# Minibinder mutations at the interface with a transposase DDE domain

The target is Transposase DDE domain group 1 from Salegentibacter salegens.

Target sequence: MTFPQGLTNGEDSIFISLVQLYVHHINFTNETLYLVNEREGSASRSWTFDRVYKMKNNIRFINNYIEKHPNLNRKQKSILDYSIYGIVSAIFNHLYYCFSIKNYLKILRVVRKQLNRKLDTGNITISKKKVRLLNLSLNWFSFTVLINQRFKQLSR

Starting binder sequence: SKKEKLKKELKLGYNLFDDSDLSKEERKEHLKIIVEIIEEIYKKMGNNQEYLKIILDFFKEKQKEEL

The two are predicted to dock like this:
């Protein structure tokens, strides 16, 4: 670690954690970044349930990172919570293409395990209402995501 | 028709995705937020999009039923 990030005041560990988070986020989420980048333009992609199911691991990774770094400040935690929100949204956007009642119930179960706390994205998200909806009910949030995807497909 | 298919999908989805553990007050809050989100999108489209109108009307009807 030869970066000048250790030059900041008493927040050196916070800056190192942010750098490590960005590096891990990029390397860890190459598959996730691919899925997120396809969410807006993709139609009839070969989204298998297995690919969607694996996305829960990205949520677990971020939650574990937050737990192991209790010194993260509120702004850093909000960045991580925004990432979790984006992953949850992407999961249900992609579930649209491999939807079944069985698949939906499985995804709800595993995502709910990873969302055992309310997300606080602070002021870093444009869609605070959507984050609030997710915090109130994963069921209703997932429904709005699937409906929006359906609307997009119908409007093409 | 695509419109009639959407209406059926909304009805089925609402019953399927409904969280039966929610209180009446929680359900009202969820419906309020959903309507607000859809209204914002509808306004951005000039209050003129047939599928969004159907979706908005559906959730407004559900909102009234909770009153």
């Amino acid at each position: 670690m030869t970066f000048p990030q250790g030059l900041t005041n008493g927040e050196d560990s916070i800056f190192i954690s942010l750098v490590q988070l960005y590096v891990h986020h990029i390397n860890f989420t190459n598959e996730t970044l691919y899925l997120v980048n396809e969410r807006e333009g993709s139609a009839s992609r070969s989204w298998t349930f297995d690919r969607v199911y694996k996305m829960k691991n990205n949520i677990r990774f971020i939650n574990n990172y937050i737990e192991k770094h209790p010194n993260l400040n509120r702004k850093q935690k909000s960045i991580l919570d925004y990432s979790i929100y984006g992953i949850v949204s992407a999961i249900f956007n992609h579930l649209y293409y491999c939807f079944s009642i069985k698949n939906y119930l499985k995804i709800l179960r595993v995502v709910r395990k990873q969302l055992n706390r309310k997300l606080d994205t602070g002021n870093i998200t444009i869609s605070k209402k959507k984050v609030r909806l997710l915090n109130l009910s994963l069921n209703w949030f997932s429904f709005t995501v699937l409906i929006n995807q359906r609307f997009k497909q119908l409007s093409r | 028709s695509k419109k009639e298919k959407l209406k059926k999908e909304l009805k089925l989805g609402y019953n399927l995705f409904d969280d039966s553990d929610l209180s009446k007050e929680e359900r009202k809050e969820h419906l309020k937020i959903i309507v607000e989100i859809i209204e914002e999108i509808y306004k951005k489209m000039g209050n003129n999009q047939e599928y969004l109108k159907i979706i908005l009307d559906f959730f407004k009807e559900k909102q009234k039923e909770e009153l």

All structures and effects on binding are computed, and none has been measured.

## Charged and nonpolar positions along the helices

The first mutant, K43A, replaces a lysine in binder helix 2 that has no stable contact with the target. After K43A, the predicted affinity is about the same, and the starting design is kept. Ala43 makes no lasting contact either, which probably explains the tolerance.

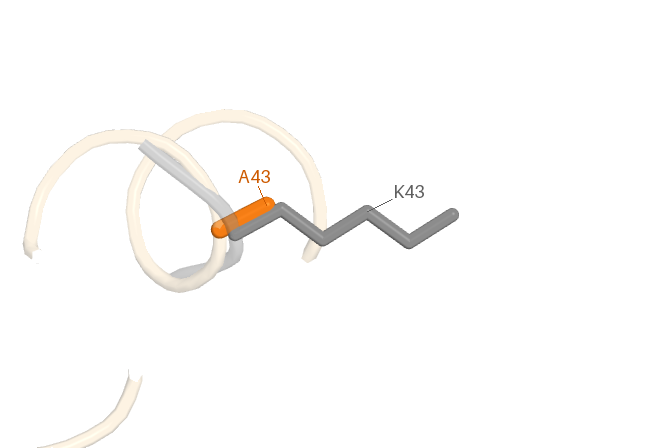
Binder mutation K43A has no target residue close enough to draw; close-ups show old side chains in gray, new ones in orange and target residues in blue. Each close-up shows one of several predicted models, with close polar atoms joined by dashes; the text counts only contacts that most of the models share.

E9D shortens Glu9 in binder helix 1, which lies against target Arg150 and forms a salt bridge with it. The predicted change in binding is a large decrease. The mutant cannot be placed reliably on the target. Aspartate keeps the charge, so its shorter reach or lower helix propensity may be responsible.

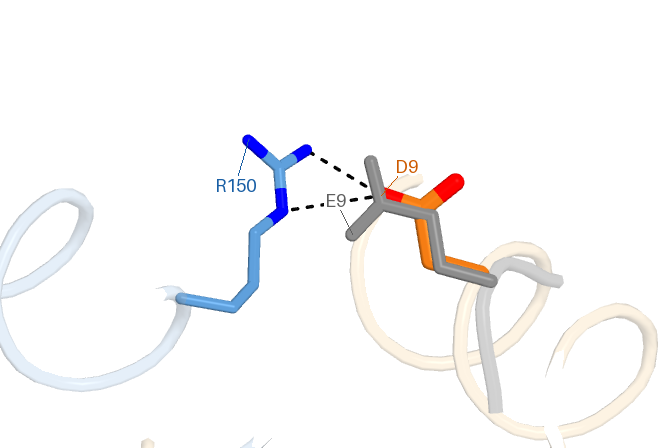
E9D is shown with target Arg150.

The next mutant combines E29P, I33L, I37N and F59H. In binder helix 2, Glu29 pairs with target Arg132 and touches Leu136, while Ile33 and Ile37 together cover target Lys129, Lys130, Arg132 and Leu133. Binder Phe59, in helix 3, meets target Phe143 and Ile147. Against the best design so far, this mutant loses heavily on predicted affinity, and its placement is uncertain. Proline could distort the helix and the polar replacements could weaken packing, but their effects cannot be separated.

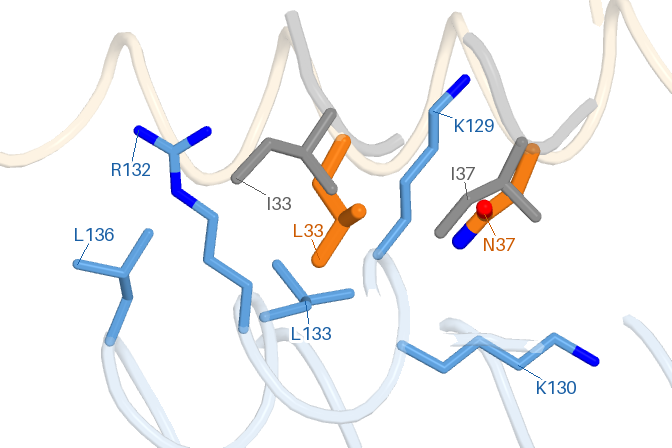
I33L and I37N are overlaid on the earlier design's pose, with target Lys129, Lys130, Arg132, Leu133 and Leu136.

E36R reverses the charge of Glu36 in binder helix 2, a salt-bridge partner of target Lys129. The mutant is predicted to bind much less strongly than the best design so far. No dependable binding mode emerges, plausibly because arginine is repelled by this basic part of the target.

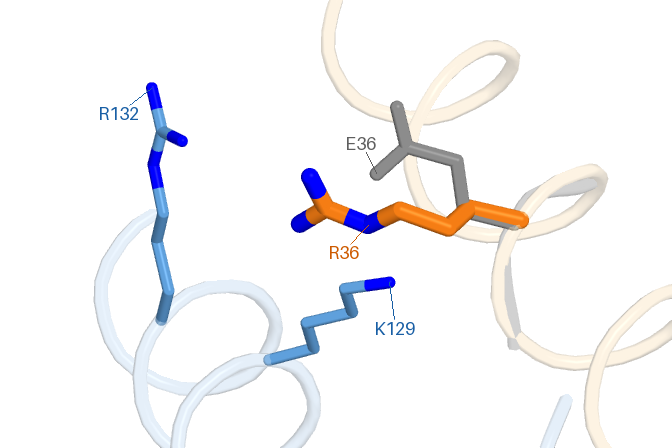
E36R is overlaid on the earlier design's pose, with target Lys129 and Arg132.

E36Q gives the same partner of target Lys129 a neutral amide. After E36Q, the modelled affinity is essentially unchanged, and the mutation is not retained. Gln36 still rests against the lysine, and binder Asp19 gains a hydrogen bond to target Ser137. The salt bridge thus seems dispensable, suggesting that arginine's cost comes from its charge or bulk.

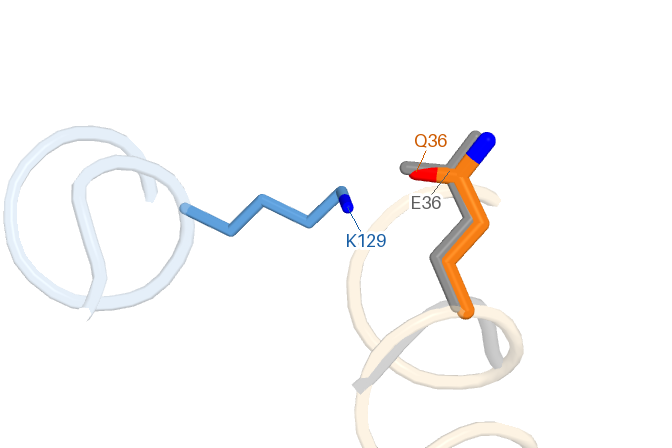
E36Q is shown with target Lys129.

E9K, Y14I, I34V and E36V are introduced together. Binder Glu9 and Glu36 pair with target Arg150 and Lys129, Tyr14 in binder helix 1 touches target Trp140 and Phe143, and Ile34 in binder helix 2 meets target Leu133, Trp140 and Thr144. The computed change in binding is a decrease, with no reliable placement. Removing acidic partners and shrinking nonpolar side chains may both contribute.

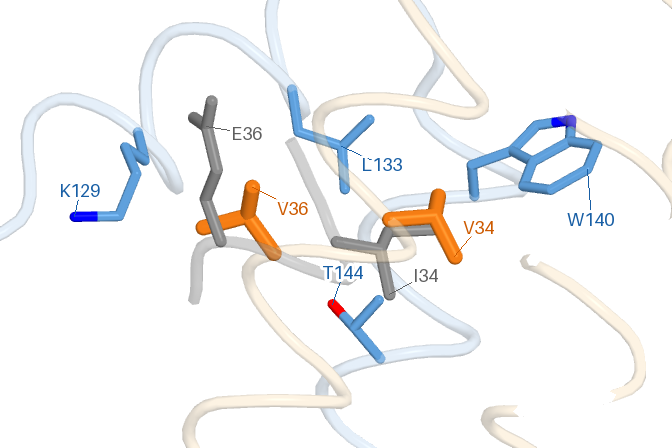
I34V and E36V are shown with target Lys129, Leu133, Trp140 and Thr144.

I34S alone replaces the binder isoleucine that contacts target Leu133, Trp140 and Thr144. Against the best design so far, it loses on predicted affinity. Its position on the target is uncertain, but a small polar serine probably covers this largely hydrophobic patch poorly.

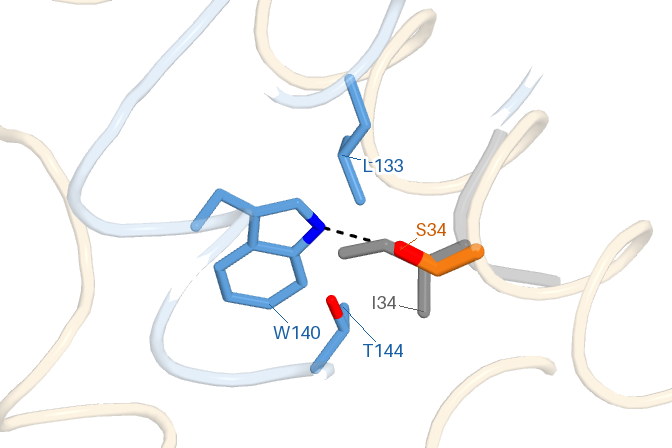
I34S is shown with target Leu133, Trp140 and Thr144.

## Helices 1 and 3 and the adjoining loops

D19G removes a binder loop side chain that touches target Asn139. The mutant is expected to bind about as strongly as the starting design, which remains the best so far. Gly19 has no stable contact, while binder Leu16 and Phe17 trade target Ile101 and Leu146 for Tyr104, Leu108 and Asn139. These adjustments may offset the loss.

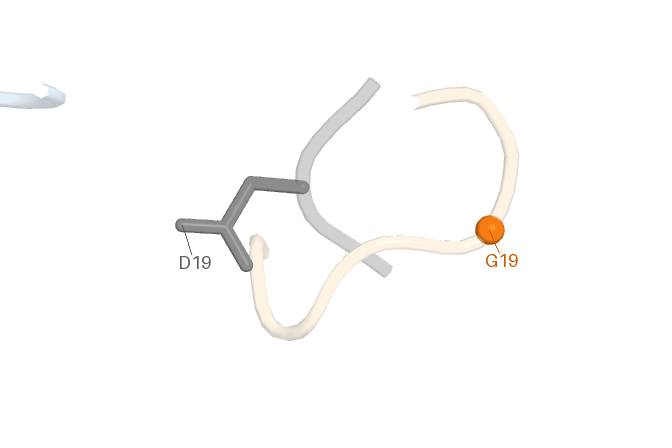
D19G is shown with the old binder overlaid on the new pose and no target residue close enough to draw.

The next mutant carries L16W, E29D, Q49D and Y51F. Leu16 in binder helix 1 touches target Ile101, and binder Glu29 contacts target Arg132 and Leu136. Binder loop residue Gln49 meets target Phe151 and hydrogen-bonds to Ser155, while Tyr51 in binder helix 3 lies against target Phe151 and Leu154. After these mutations, the predicted affinity is much higher, and all four are carried forward.

The binder shifts on the target. Its Trp16 only grazes target Leu105, Asp29 keeps the Arg132 salt bridge, Asp49 still touches Phe151, and Phe51 has no stable contact. Binder Phe17 gains contacts with target Asn139 and Trp140, including a backbone hydrogen bond to Asn139. The start of helix 1 leaves target Leu154, and binder Lys5 moves away from the like charge of target Arg150. The new arrangement may explain the gain, which cannot be assigned to any single mutation.

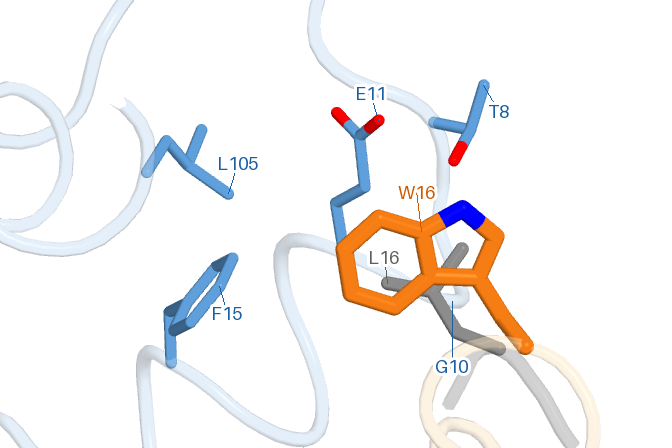
L16W is shown with the old binder overlaid on the new pose, near target Thr8, Gly10, Glu11, Phe15 and Leu105.

F59L replaces the binder helix 3 ring that now lies against target Trp140 and Phe143. The predicted change in binding is a large decrease. Leu59 retains only Trp140, the binder shifts, and binder Phe17 loses target Tyr104 while binder Asp18 loses its hydrogen bond to Trp140. The broad aromatic ring probably helps seat the surrounding interface.

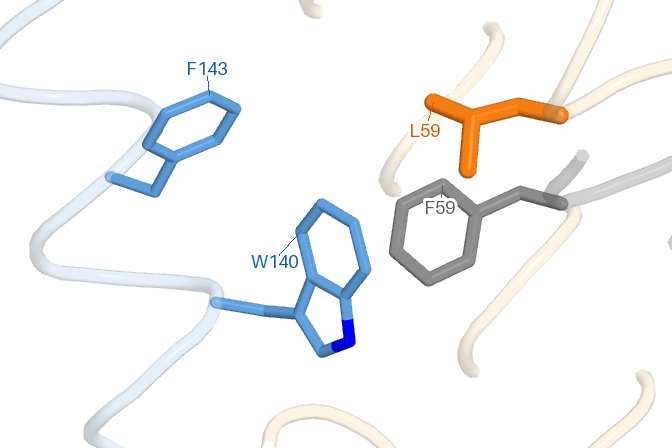
F59L is shown with target Trp140 and Phe143.

K2Y changes a lysine at the start of binder helix 1 that no longer has a stable target contact. Against the best design so far, it loses heavily on computed affinity. Tyr2 makes no lasting contact either. Binder Leu6 and Leu12 gain target Leu21 and Ile14, while binder Phe17 and Phe59 lose target Tyr104 and Phe143. Those losses may matter, but the contacts do not explain how Tyr2 causes them.

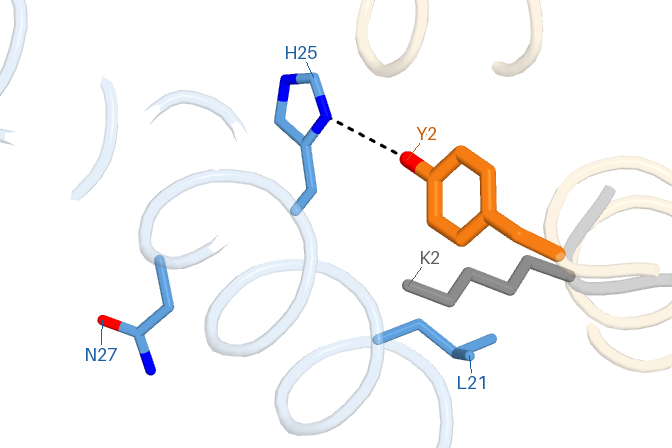
K2Y is shown with target Leu21, His25 and Asn27.

G46N alters a glycine in the loop after binder helix 2, with no persistent target contact. The mutant is predicted to bind more strongly than the best design so far, and replaces it. Asn46 also stays clear of the target, so contacts do not account for the gain; a less flexible loop is one possibility.

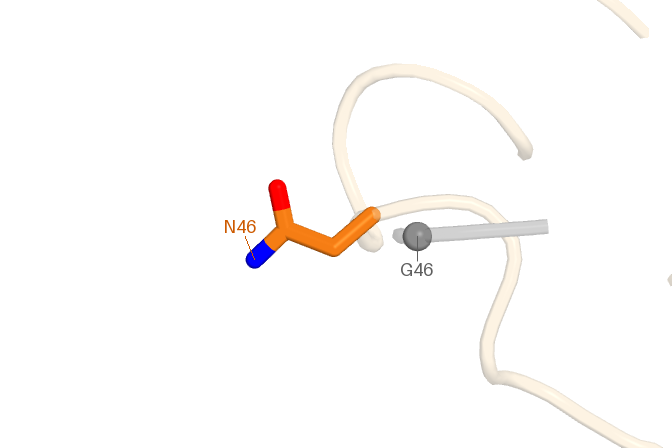
G46N is shown with no target residue close enough to draw.

## The surface around target Leu136, Asn139 and Trp140

H30Q replaces a histidine in binder helix 2 that rests against target Leu136 and Trp140. After H30Q, the predicted affinity is higher, and the mutation is kept. Gln30 only brushes target Leu133, Leu136, Ser137 and Trp140. A flexible side chain may fit more easily than a ring, although these light contacts leave the reason uncertain.

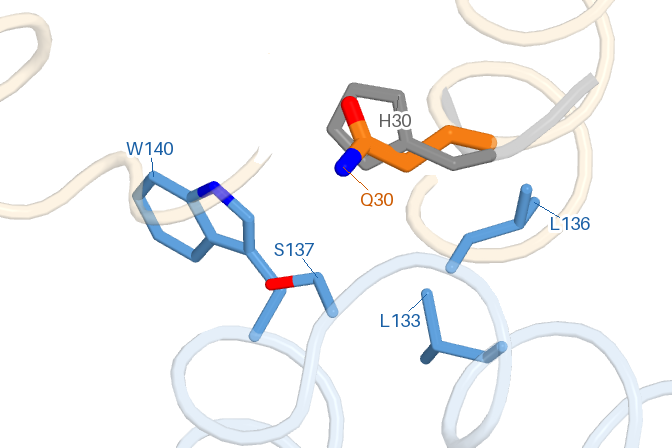
H30Q is shown with target Leu133, Leu136, Ser137 and Trp140.

W16F, D19T, Q30I and M45V come next. Binder Trp16 now touches target Ser13 and Ile16, Gln30 skims the Leu136 patch, and Met45 in helix 2 meets target Phe151. Binder Asp19 now forms a salt bridge with target Arg112 and hydrogen bonds to Ser137 and the backbone of Leu138 and Asn139. The modelled change in binding is a large decrease.

In a shifted arrangement, Phe16 reaches target Ile26, Ile30 meets Leu133 and Leu136, and Val45 keeps Phe151. Thr19 has no stable contact, and binder Phe17 loses target Tyr104, Phe143 and its hydrogen bond to Asn139. Losing the Asp19 network, absent when D19G was tolerated, is a plausible contributor that this mutant does not isolate.

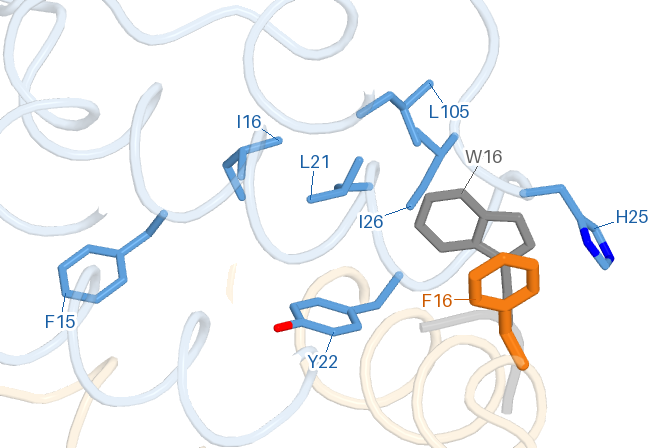
W16F is shown with target Phe15, Ile16, Leu21, Tyr22, His25, Ile26 and Leu105.

Another mutant combines E9K, F17Y, I34V and E36S. Binder Phe17, in helix 1, sits among target Phe15, Ile16, Tyr104, Asn139, Trp140 and Phe143. Binder Glu9 now touches target Ile14 and Leu18, Ile34 meets Leu133 and Trp140, and Glu36 pairs with Lys129. Against the best design so far, the mutant loses heavily on predicted affinity. Tyr17 keeps only Phe15 and Asn139, Val34 loses Trp140, Lys9 touches Ile14 and Ser17, and Ser36 hydrogen-bonds to Lys129. Reduced packing in the aromatic cluster may be part of the cause.

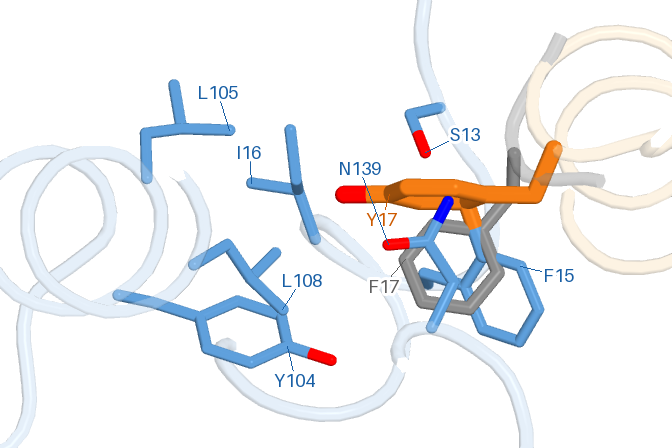
F17Y is shown with target Ser13, Phe15, Ile16, Tyr104, Leu105, Leu108 and Asn139.

K5V, E9A, F17Y and I37L are then combined. Binder Lys5 has no stable contact, Glu9 touches target Ile14 and Leu18, Phe17 occupies the aromatic cluster, and Ile37 meets target Thr144. The mutant is predicted to bind much less strongly than the best design so far. Val5 and Ala9 lack lasting contacts, Leu37 adds target Lys130, and Tyr17 keeps only Asn139 and Trp140. Binder Asp49 gains a salt bridge to target Arg150, but Asp19 loses its own to Arg112. Tyrosine's hydroxyl may fit the cluster poorly, although both F17Y mutants also change Glu9 and other residues.

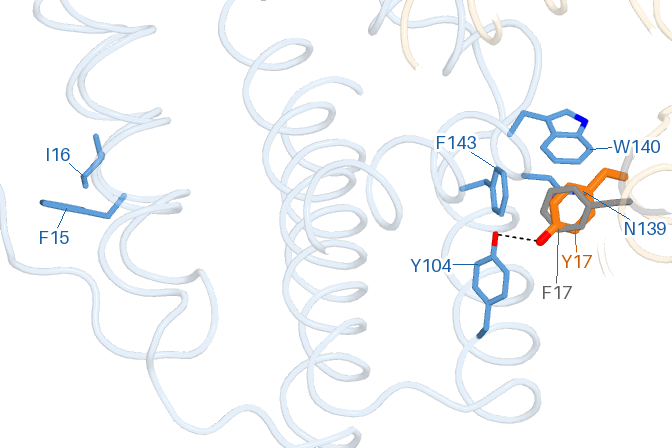
F17Y is shown with target Phe15, Ile16, Tyr104, Asn139, Trp140 and Phe143.

E26M replaces a glutamate in binder helix 2 that touches target Leu136. After E26M, the predicted affinity is about the same, and the mutation is not retained. Met26 keeps the contact, suggesting that it depends on side-chain carbons more than on charge.

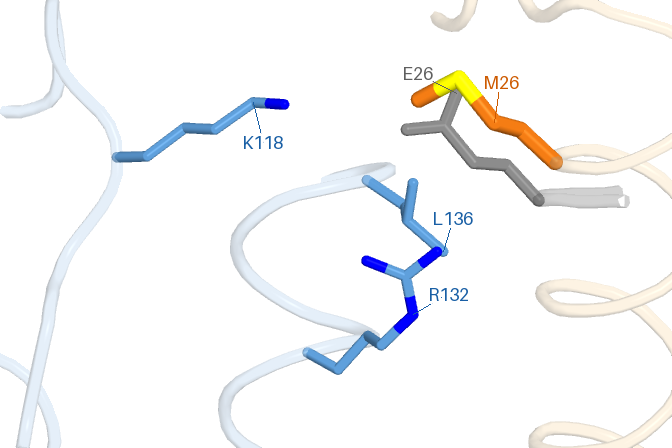
E26M is shown with target Lys118, Arg132 and Leu136.

## What the target favors in a binder

The best design overall carries L16W, E29D, H30Q, G46N, Q49D and Y51F. It is predicted to bind much more strongly than the starting design, with a confidently modelled interface.

Final binder sequence: SKKEKLKKELKLGYNWFDDSDLSKEERKDQLKIIVEIIEEIYKKMNNNDEFLKIILDFFKEKQKEEL

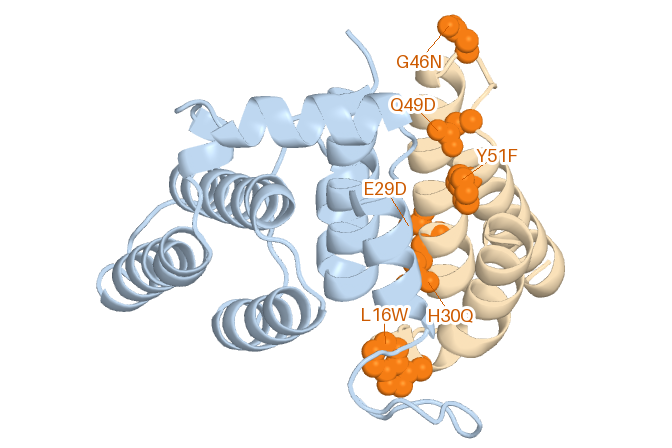
The final complex shows the target in pale blue, the binder in pale orange and side chains that differ from the start as orange spheres.

The predictions favor phenylalanine at binder positions 17 and 59, against the cluster around target Trp140 and Phe143, and isoleucine at 34, against target Leu133 and Trp140. Binder Trp16 reaches target Ser13 and Ile16, while binder Phe51 meets target Tyr22 in the final model, although neither is tested alone.

Around this core, the favored design places acidic side chains opposite basic ones: binder Asp19 at target Arg112, Asp29 at Arg132, and Glu36 and Glu40 at Lys129. Position 36 also accepts glutamine in the starting design. Glutamine is preferred to histidine at binder position 30 and asparagine to glycine at 46, while positions 26 and 43 tolerate the replacements tried.

The predictions disfavor arginine at binder position 36, serine at 34, leucine at 59, tyrosine at 2 and, in the starting design, aspartate at 9. Tyrosine at 17 and threonine at 19 also look unfavorable, though only on evidence from combined mutations.